# Nanobody mutations at the interface with ribosomal protein bS18

The target is bacterial small ribosomal subunit protein bS18: MQRRFGRRKKVDPFEKDKTKKIDYKDVETLRNYISDRGKILPRRITGLNAKHQREMTVAIKRARQIALLPYSAD

The starting binder is a nanobody (VHH): QLQLVESGGGLVQAGGSLRLSCTASGRTYSIGWFRQGPGKEREFVALIRTSDGILYYADSVKGRFTISRDNAKNTLYLQMNSLKSEDTAVYYCAAVRRISRSGYYELYWGKGTRVTVSS

In silico complex, binder last:
């Protein structure tokens, strides 16, 4: 039996709660948008709007560039 | 649990120098410094990747700050030279620890040490 992602309507948490910010230092939040194999998840999986998806991608890349997050799961 | 203990903060005149220390209680993936100035968000300053010793610096501190590590003492240092008023902040030791097998990493923070740069 296959486990399914995103079957329910996804709500962009950063649109729902405008006080939430996408922060490169928040490694716990950022890892929710990275697959187990270390790929940044696409919008159809994340449910983020286009603006927030771009911001999330930038935050993840910045965290990797300064060694807050690895590039792959070792 | 990873414990991070900072020391070395204080009051210093512009153009002066100060050295911060941080002792870590265990192994890290990376270890470094962030700072939070008055009314600002916490920001990256400098970091060492532990496996290969590669150093990372924020553009605002390159050439003035030097990060280094004494592996025997498991102690991290930040040498801050040519200090400016905009360097005034609470400086936090920060470390990333790898959670084996899960592929997850956790970020740990010290309690911070205050640096004030006076004119």
């Amino acid at each position: 039996m296959q486990r399914r992602f995103g079957r329910r309507k996804k709500v962009d948490p950063f649109e729902k709660d405008k006080t939430k910010k996408i922060d490169y230092k928040d490694v716990e939040t950022l890892r929710n948008y990275i697959s187990d194999r270390g790929k940044i998840l696409p919008r159809r999986i994340t449910g983020l709007n286009a603006k927030h998806q771009r911001e999330m991608t930038v935050a993840i890349k910045r965290a990797r560039q300064i060694a807050l997050l690895p590039y792959s799961a070792d | 649990q990873l414990q991070l203990v900072e020391s070395g903060g204080g009051l210093v005149q512009a153009g002066g120098s100060l050295r911060l220390s941080c002792t870590a209680s265990g192994r890290t993936y990376s270890i470094g410094w962030f700072r939070q100035g008055p009314g600002k968000e916490r920001e990256f300053v400098a970091l060492i990747r532990t496996s290969d010793g590669i150093l990372y610096y924020a553009d605002s501190v390159k050439g003035r700050f030097t990060i280094s590590r004494d592996n025997a003492k498991n102690t991290l240092y930040l040498q801050m030279n040519s200090l400016k008023s905009e360097d005034t902040a609470v400086y936090y030791c920060a470390a990333v620890r790898r959670i084996s097998r899960s592929g997850y990493y956790e970020l740990y923070w010290g309690k911070g040490t205050r640096v004030t740069v006076s004119s």

Residues are numbered sequentially along each chain, not by an antibody scheme. The site on the target has two parts. One runs from Tyr24 to Asn32 and includes the charged Lys25, Glu28 and Arg31. In the other, helical Gln65 and Ile66 lead into a hydrophobic loop of Ala67, Leu68, Leu69 and Pro70.

All structures and binding effects described here are computed predictions, not measurements. Each mutant is built from and compared with the template, meaning the best design so far.

## The target's Gln65 to Pro70 stretch

The first mutation, Y56K, replaces a binder tyrosine that lies against the target's Gln65, Ile66 and Ala67. The mutant ranks higher and becomes the template. Lys56 keeps the Ile66 contact and hydrogen-bonds to the Gln65 backbone. Binder Leu47 now meets target Leu68, while binder Tyr29 and Arg49 ease away from Ala67 and binder Glu41 loses its salt bridge to target Lys21. The new hydrogen bond may help outweigh those losses.

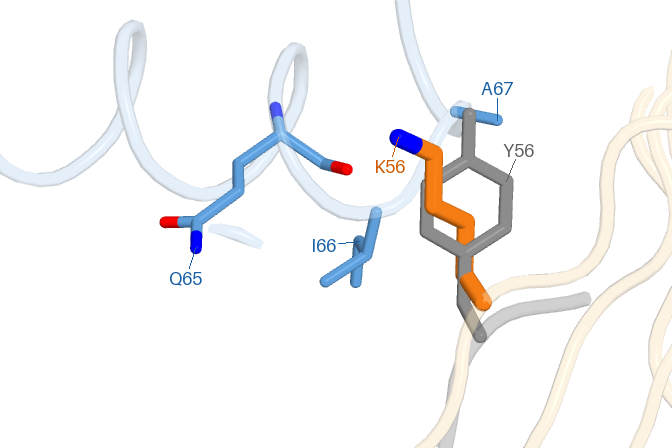
Y56K, with the old side chain in gray, the new one in orange, and target Gln65, Ile66 and Ala67 in blue. These views use one predicted model apiece and draw its polar contacts as dashes; the text goes by what most predictions agree on, which may be fewer bonds.

Y29V changes a binder residue that, in this template, rests on target Pro70. The modelled interaction gets much weaker. Val29 makes no consistent target contact, and new packing by binder Arg49 and Leu107 does not compensate. Valine is hydrophobic, but probably too short to reach the loop.

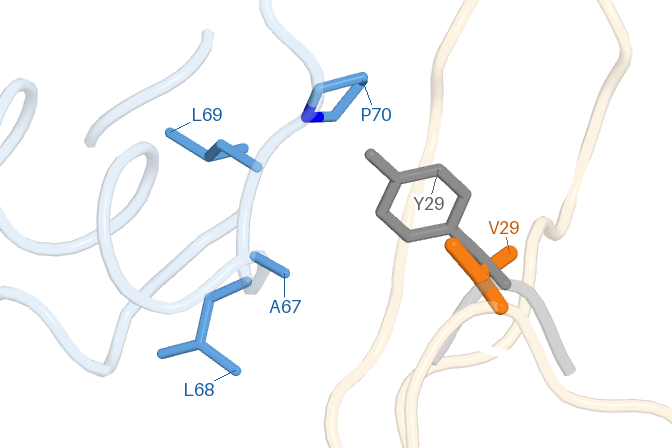
Y29V beside target Ala67, Leu68, Leu69 and Pro70.

## Around target Lys25 and Leu68

Binder Leu107 leans against target Lys25, and L107R puts an arginine there. This ranks far lower, and the binder can no longer be placed reliably on the target. A positive charge next to lysine is a plausible cause.

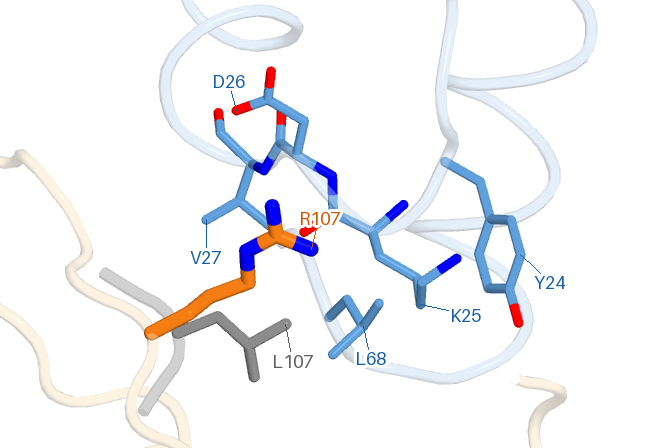
L107R laid onto the template's pose, near target Lys25, Val27 and Leu68.

L107F exchanges the same Lys25-facing leucine for an aromatic ring. It is predicted to be very damaging, again leaving the binding mode uncertain. Charge cannot explain this result, so both mutants may simply fit poorly in a space that suits leucine.

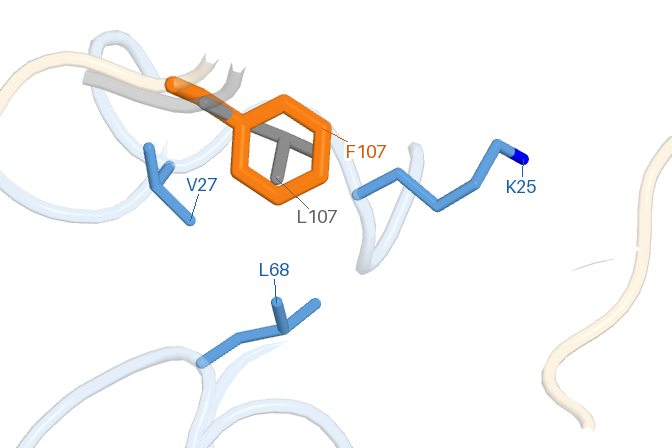
L107F laid onto the template's pose, with target Lys25, Val27 and Leu68.

V96L adds one carbon to a binder side chain that contacts target Leu68. The mutant is far inferior by the score. No dependable complex emerges, which may mean there is little spare room beside Leu68.

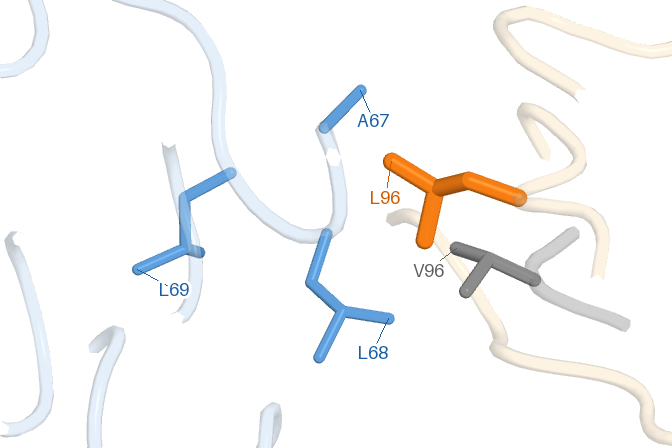
V96L near target Ala67, Leu68 and Leu69.

## The flanks of the hydrophobic loop

K56F/Y105K alters binder Lys56, which engages target Gln65 and Ile66, and binder Tyr105, which sits against target Pro70. The pair ranks far below the template, with no well-defined docking arrangement. Losing lysine's hydrogen bond and bringing a charge to the hydrophobic loop could both contribute.

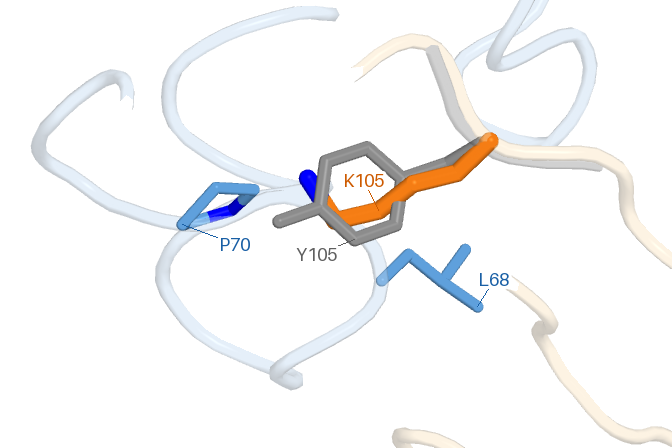
Y105K from the double mutant, laid onto the template's pose beside target Leu68 and Pro70.

S30G/R49K changes two binder neighbours of target Ala67: Ser30 touches it and hydrogen-bonds to its backbone, while Arg49 only grazes it. Predicted binding is much weaker, and the binder's placement becomes unclear. Glycine removes the hydroxyl and loosens the backbone, but its effect cannot be separated from that of R49K.

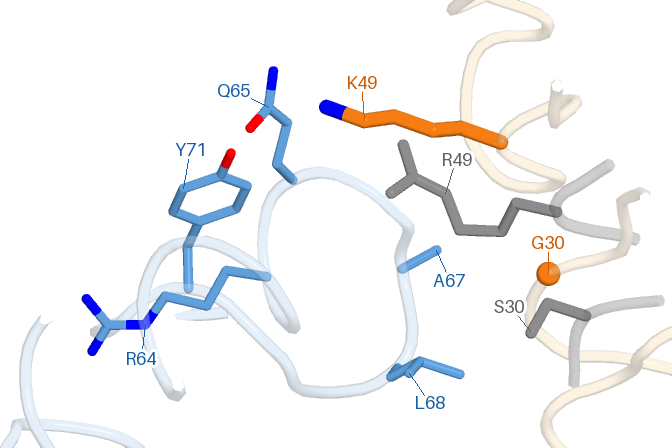
S30G/R49K with target residues including Gln65, Ala67 and Leu68.

K56T shortens the binder side chain that bonds to the target's Gln65 backbone and touches Ile66. The mutant ranks much lower. Thr56 retains Ile66 but loses the hydrogen bond, presumably for lack of reach. Elsewhere, binder Arg49 settles on target Ala67 and binder Trp109 loses contact with target Lys25.

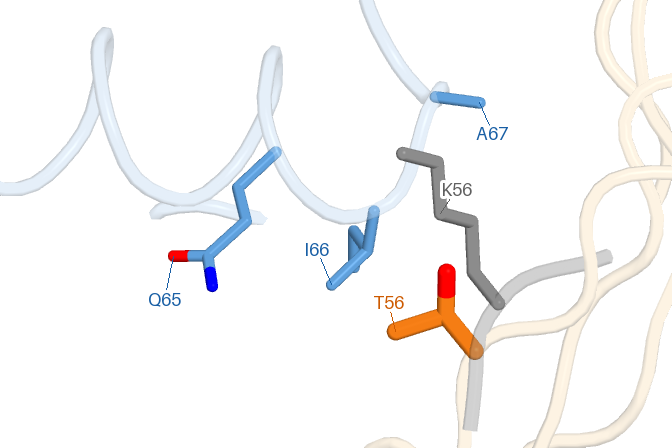
K56T next to target Gln65, Ile66 and Ala67.

## Target Arg31 and the Ala67 backbone

G103E adds an acidic side chain to binder Gly103, whose backbone hydrogen-bonds to target Arg31. It is predicted to be tolerated, ranking about level, and is not carried forward. Glu103 keeps that bond and adds a salt bridge to Arg31, while binder Tyr29 and Arg49 gain contacts with target Leu69 and Ala67, respectively. The cost of desolvating the charges or giving up glycine's flexibility may cancel these gains.

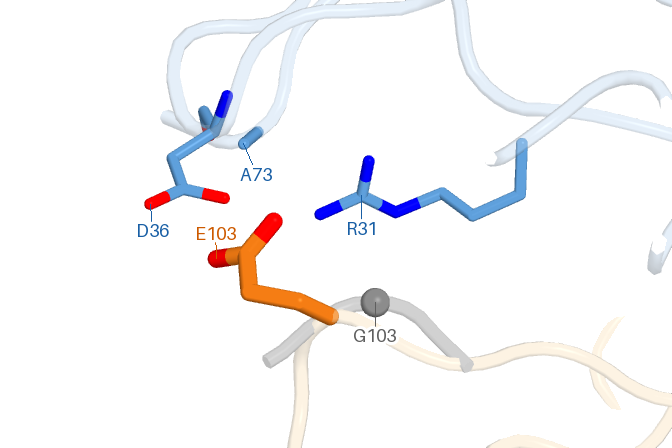
G103E with target Arg31, Asp36 and Ala73.

S30L/G103D replaces the binder residues that hydrogen-bond to target Ala67 and Arg31. The modelled interaction weakens sharply, and no trustworthy pose is found. Leucine may crowd the loop where serine fits, although Asp103 is not tested alone and could share the blame.

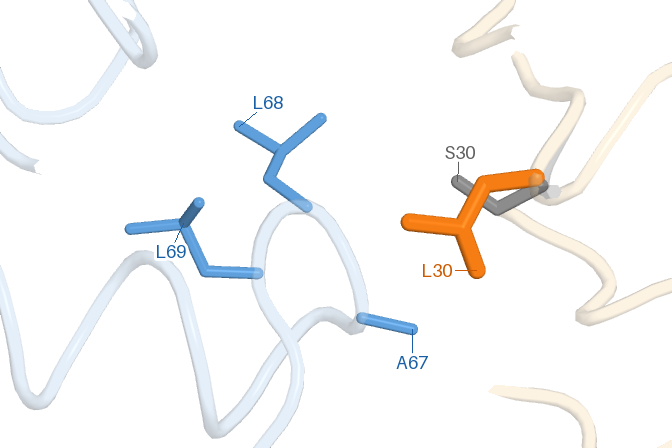
S30L from the double mutant, laid onto the template's pose by target Ala67, Leu68 and Leu69.

## Across the site, from target Glu28 to Pro70

V96A/E106F trims the binder valine on target Leu68 and replaces binder Glu106, which only brushes target Val27 and Glu28. This combination is far inferior by the score. The binder docks differently, with Phe106 against target Tyr71 and Ala96 making no lasting contact. Lost packing at Leu68, a competing aromatic contact, or both could drive the shift.

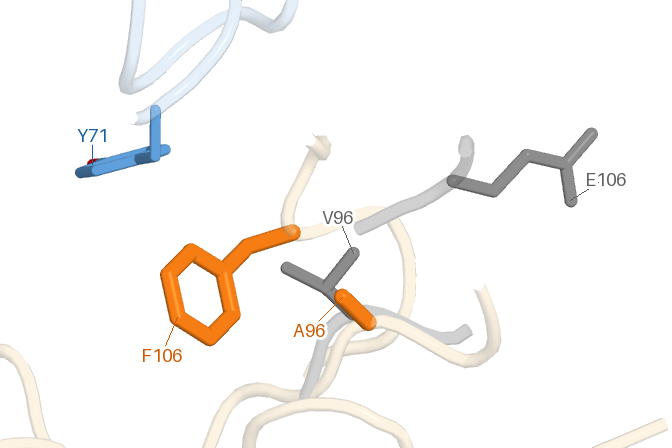
V96A/E106F with target Tyr71, the template binder laid onto the new pose.

K56F, this time alone, removes the binder lysine that engages target Gln65 and Ile66. It ranks lower. Phe56 covers target Gln65, Ile66 and Ala67 without the hydrogen bond. Binder Tyr29 and Arg49 return to Ala67, and binder Leu47 leaves target Leu68. Ring packing seems to be only a partial substitute for the lysine. The drop is milder than for K56F/Y105K, suggesting that Y105K does harm of its own in that pair.

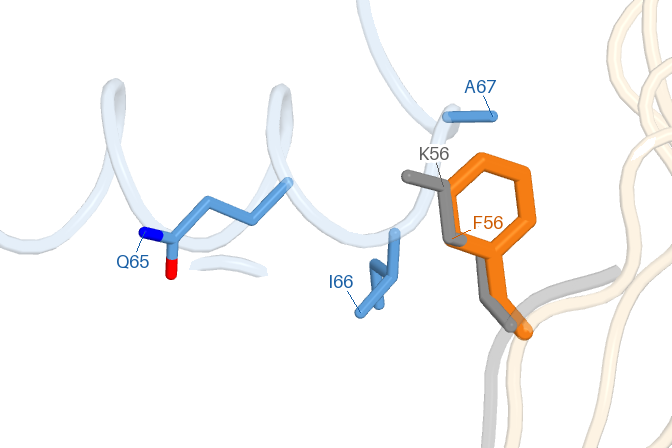
K56F beside target Gln65, Ile66 and Ala67.

Y29F/R49G takes the hydroxyl from binder Tyr29, which contacts target Pro70, and the whole side chain from binder Arg49, which skims target Ala67. The prediction is severe damage, with the binding geometry unresolved. The old contacts do not explain so large a loss, and neither mutation is isolated.

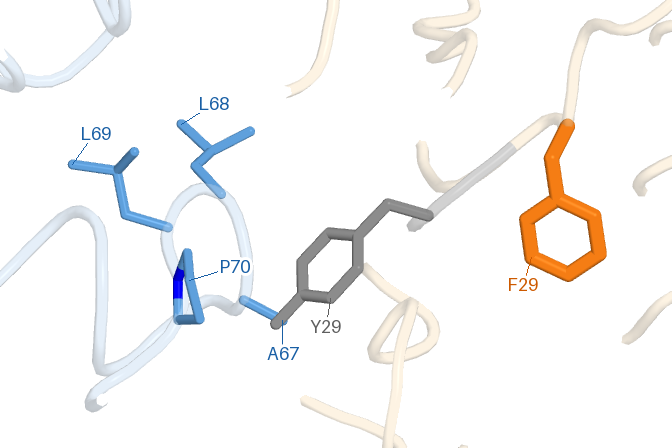
Y29F from the double mutant, laid onto the template's pose along target Ala67 to Pro70.

K56Y/E106R restores the starting tyrosine where binder Lys56 meets target Gln65 and Ile66, and reverses the charge of binder Glu106, at the fringe of target Val27 and Glu28. The modelled interaction gets stronger, and this mutant becomes the template. Arg106 lies against Glu28 and forms a salt bridge with it. Tyr56 again covers target Gln65 to Ala67, binder Tyr29 adds target Ala67 and Leu69, and binder Arg49 regains Ala67. The likely benefit is that two neighbouring negative charges become an attractive pair.

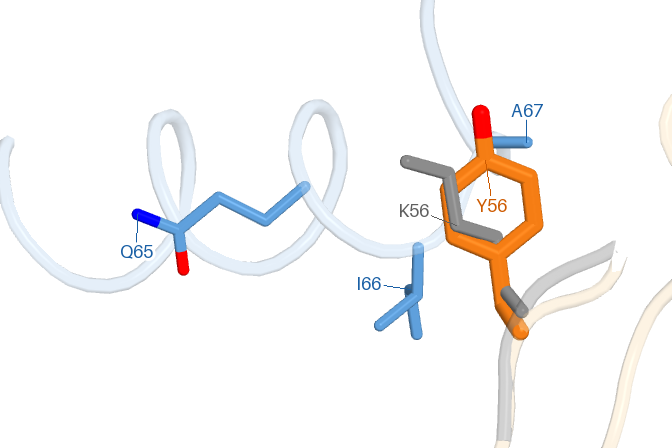
K56Y from the double mutant, with target Gln65, Ile66 and Ala67.

Y29V/R106S shortens binder Tyr29, now spread over target Ala67, Leu69 and Pro70, and binder Arg106, the partner of target Glu28. The mutant falls far down the ranking and has no convincing docked structure. Y29V is already damaging in the earlier template, and losing the salt bridge may add to that.

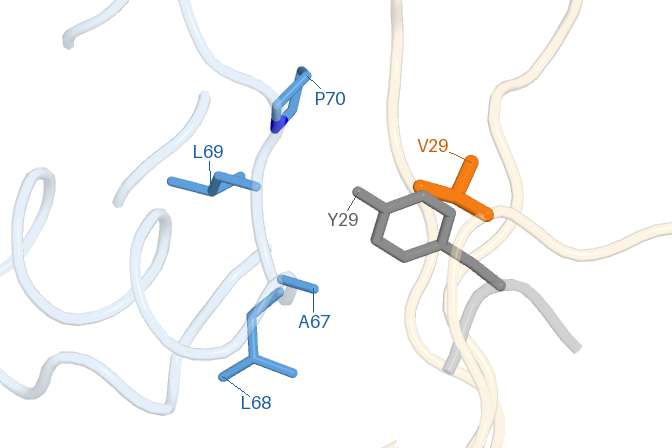
Y29V from the double mutant, near target Ala67, Leu68, Leu69 and Pro70.

Y104F/Y105T changes adjacent binder tyrosines. Tyr104 lies along target Arg31 and hydrogen-bonds to Asn32, while Tyr105 covers target Leu69 and Pro70. The mutant is inferior by the score and is not kept. Phe104 retains Arg31 but loses the Asn32 bond, and Thr105 trades the ring's packing for a hydrogen bond to the target's Leu68 backbone.

Binder Ser102 and Gly103 also lose their backbone bonds to Arg31, and Arg106 loses its packing against Glu28. New contacts from binder Arg98 to target Pro70 and binder Leu107 to target Val27 apparently cannot make up for this. Either mutation, or both, could be responsible.

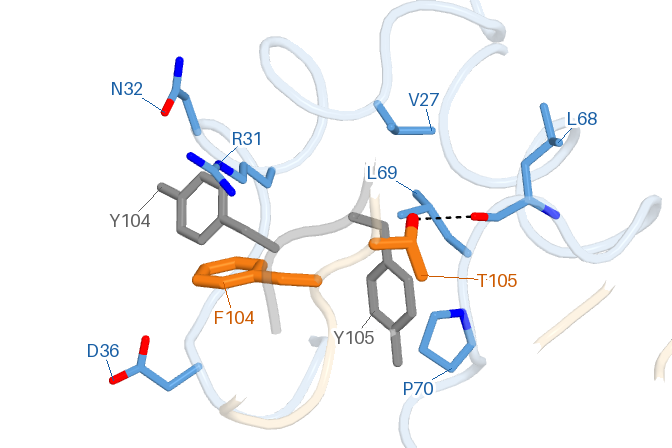
Y104F/Y105T with target residues including Arg31, Asn32, Leu68, Leu69 and Pro70.

## The interface as a whole

The best design of the series is the K56Y/E106R mutant: QLQLVESGGGLVQAGGSLRLSCTASGRTYSIGWFRQGPGKEREFVALIRTSDGILYYADSVKGRFTISRDNAKNTLYLQMNSLKSEDTAVYYCAAVRRISRSGYYRLYWGKGTRVTVSS

It ranks far above the start, and its interface is predicted with confidence. Because position 56 returns to tyrosine, E106R is the only net change and so accounts for the gain over the start. Lys56 together with Arg106 remains untested.

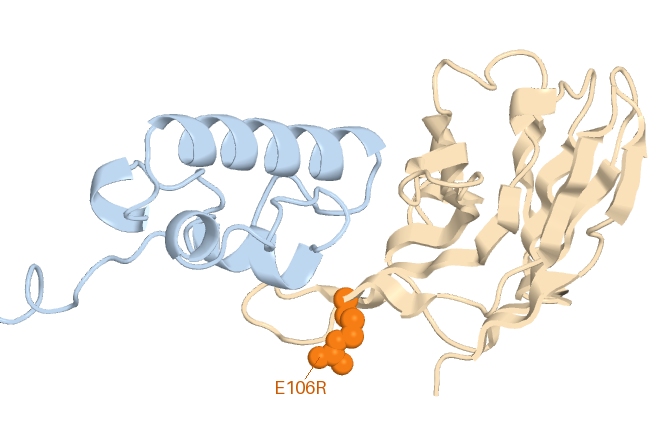
The final complex, with the target in pale blue, the binder in pale orange and the E106R side chain as orange spheres.

The predictions favor a binder that combines close packing on the target's hydrophobic loop with matching polar groups along its Glu28 to Asn32 helix. At the loop, that means long-reaching aromatic rings at binder positions 29 and 105, a compact valine at 96, and probably a small hydrogen-bonding serine at 30. Binder position 56 does best with lysine, which reaches the target backbone, or tyrosine, as in the final design. Around target Tyr24, Lys25 and Leu68, leucine is preferred at binder position 107, alongside the unvaried Phe34, Phe44, Leu47 and Trp109.

At the helix, the predictions favor a positive binder Arg106 opposite target Glu28, with binder Tyr104 and the backbone of Ser102 and Gly103 engaging target Arg31 and Asn32 between them. They argue against an acid at binder position 106, short branched side chains at 29 or 56, and extra bulk at 96 or 107. An added salt bridge does not guarantee a predicted gain, as the neutral result for G103E shows.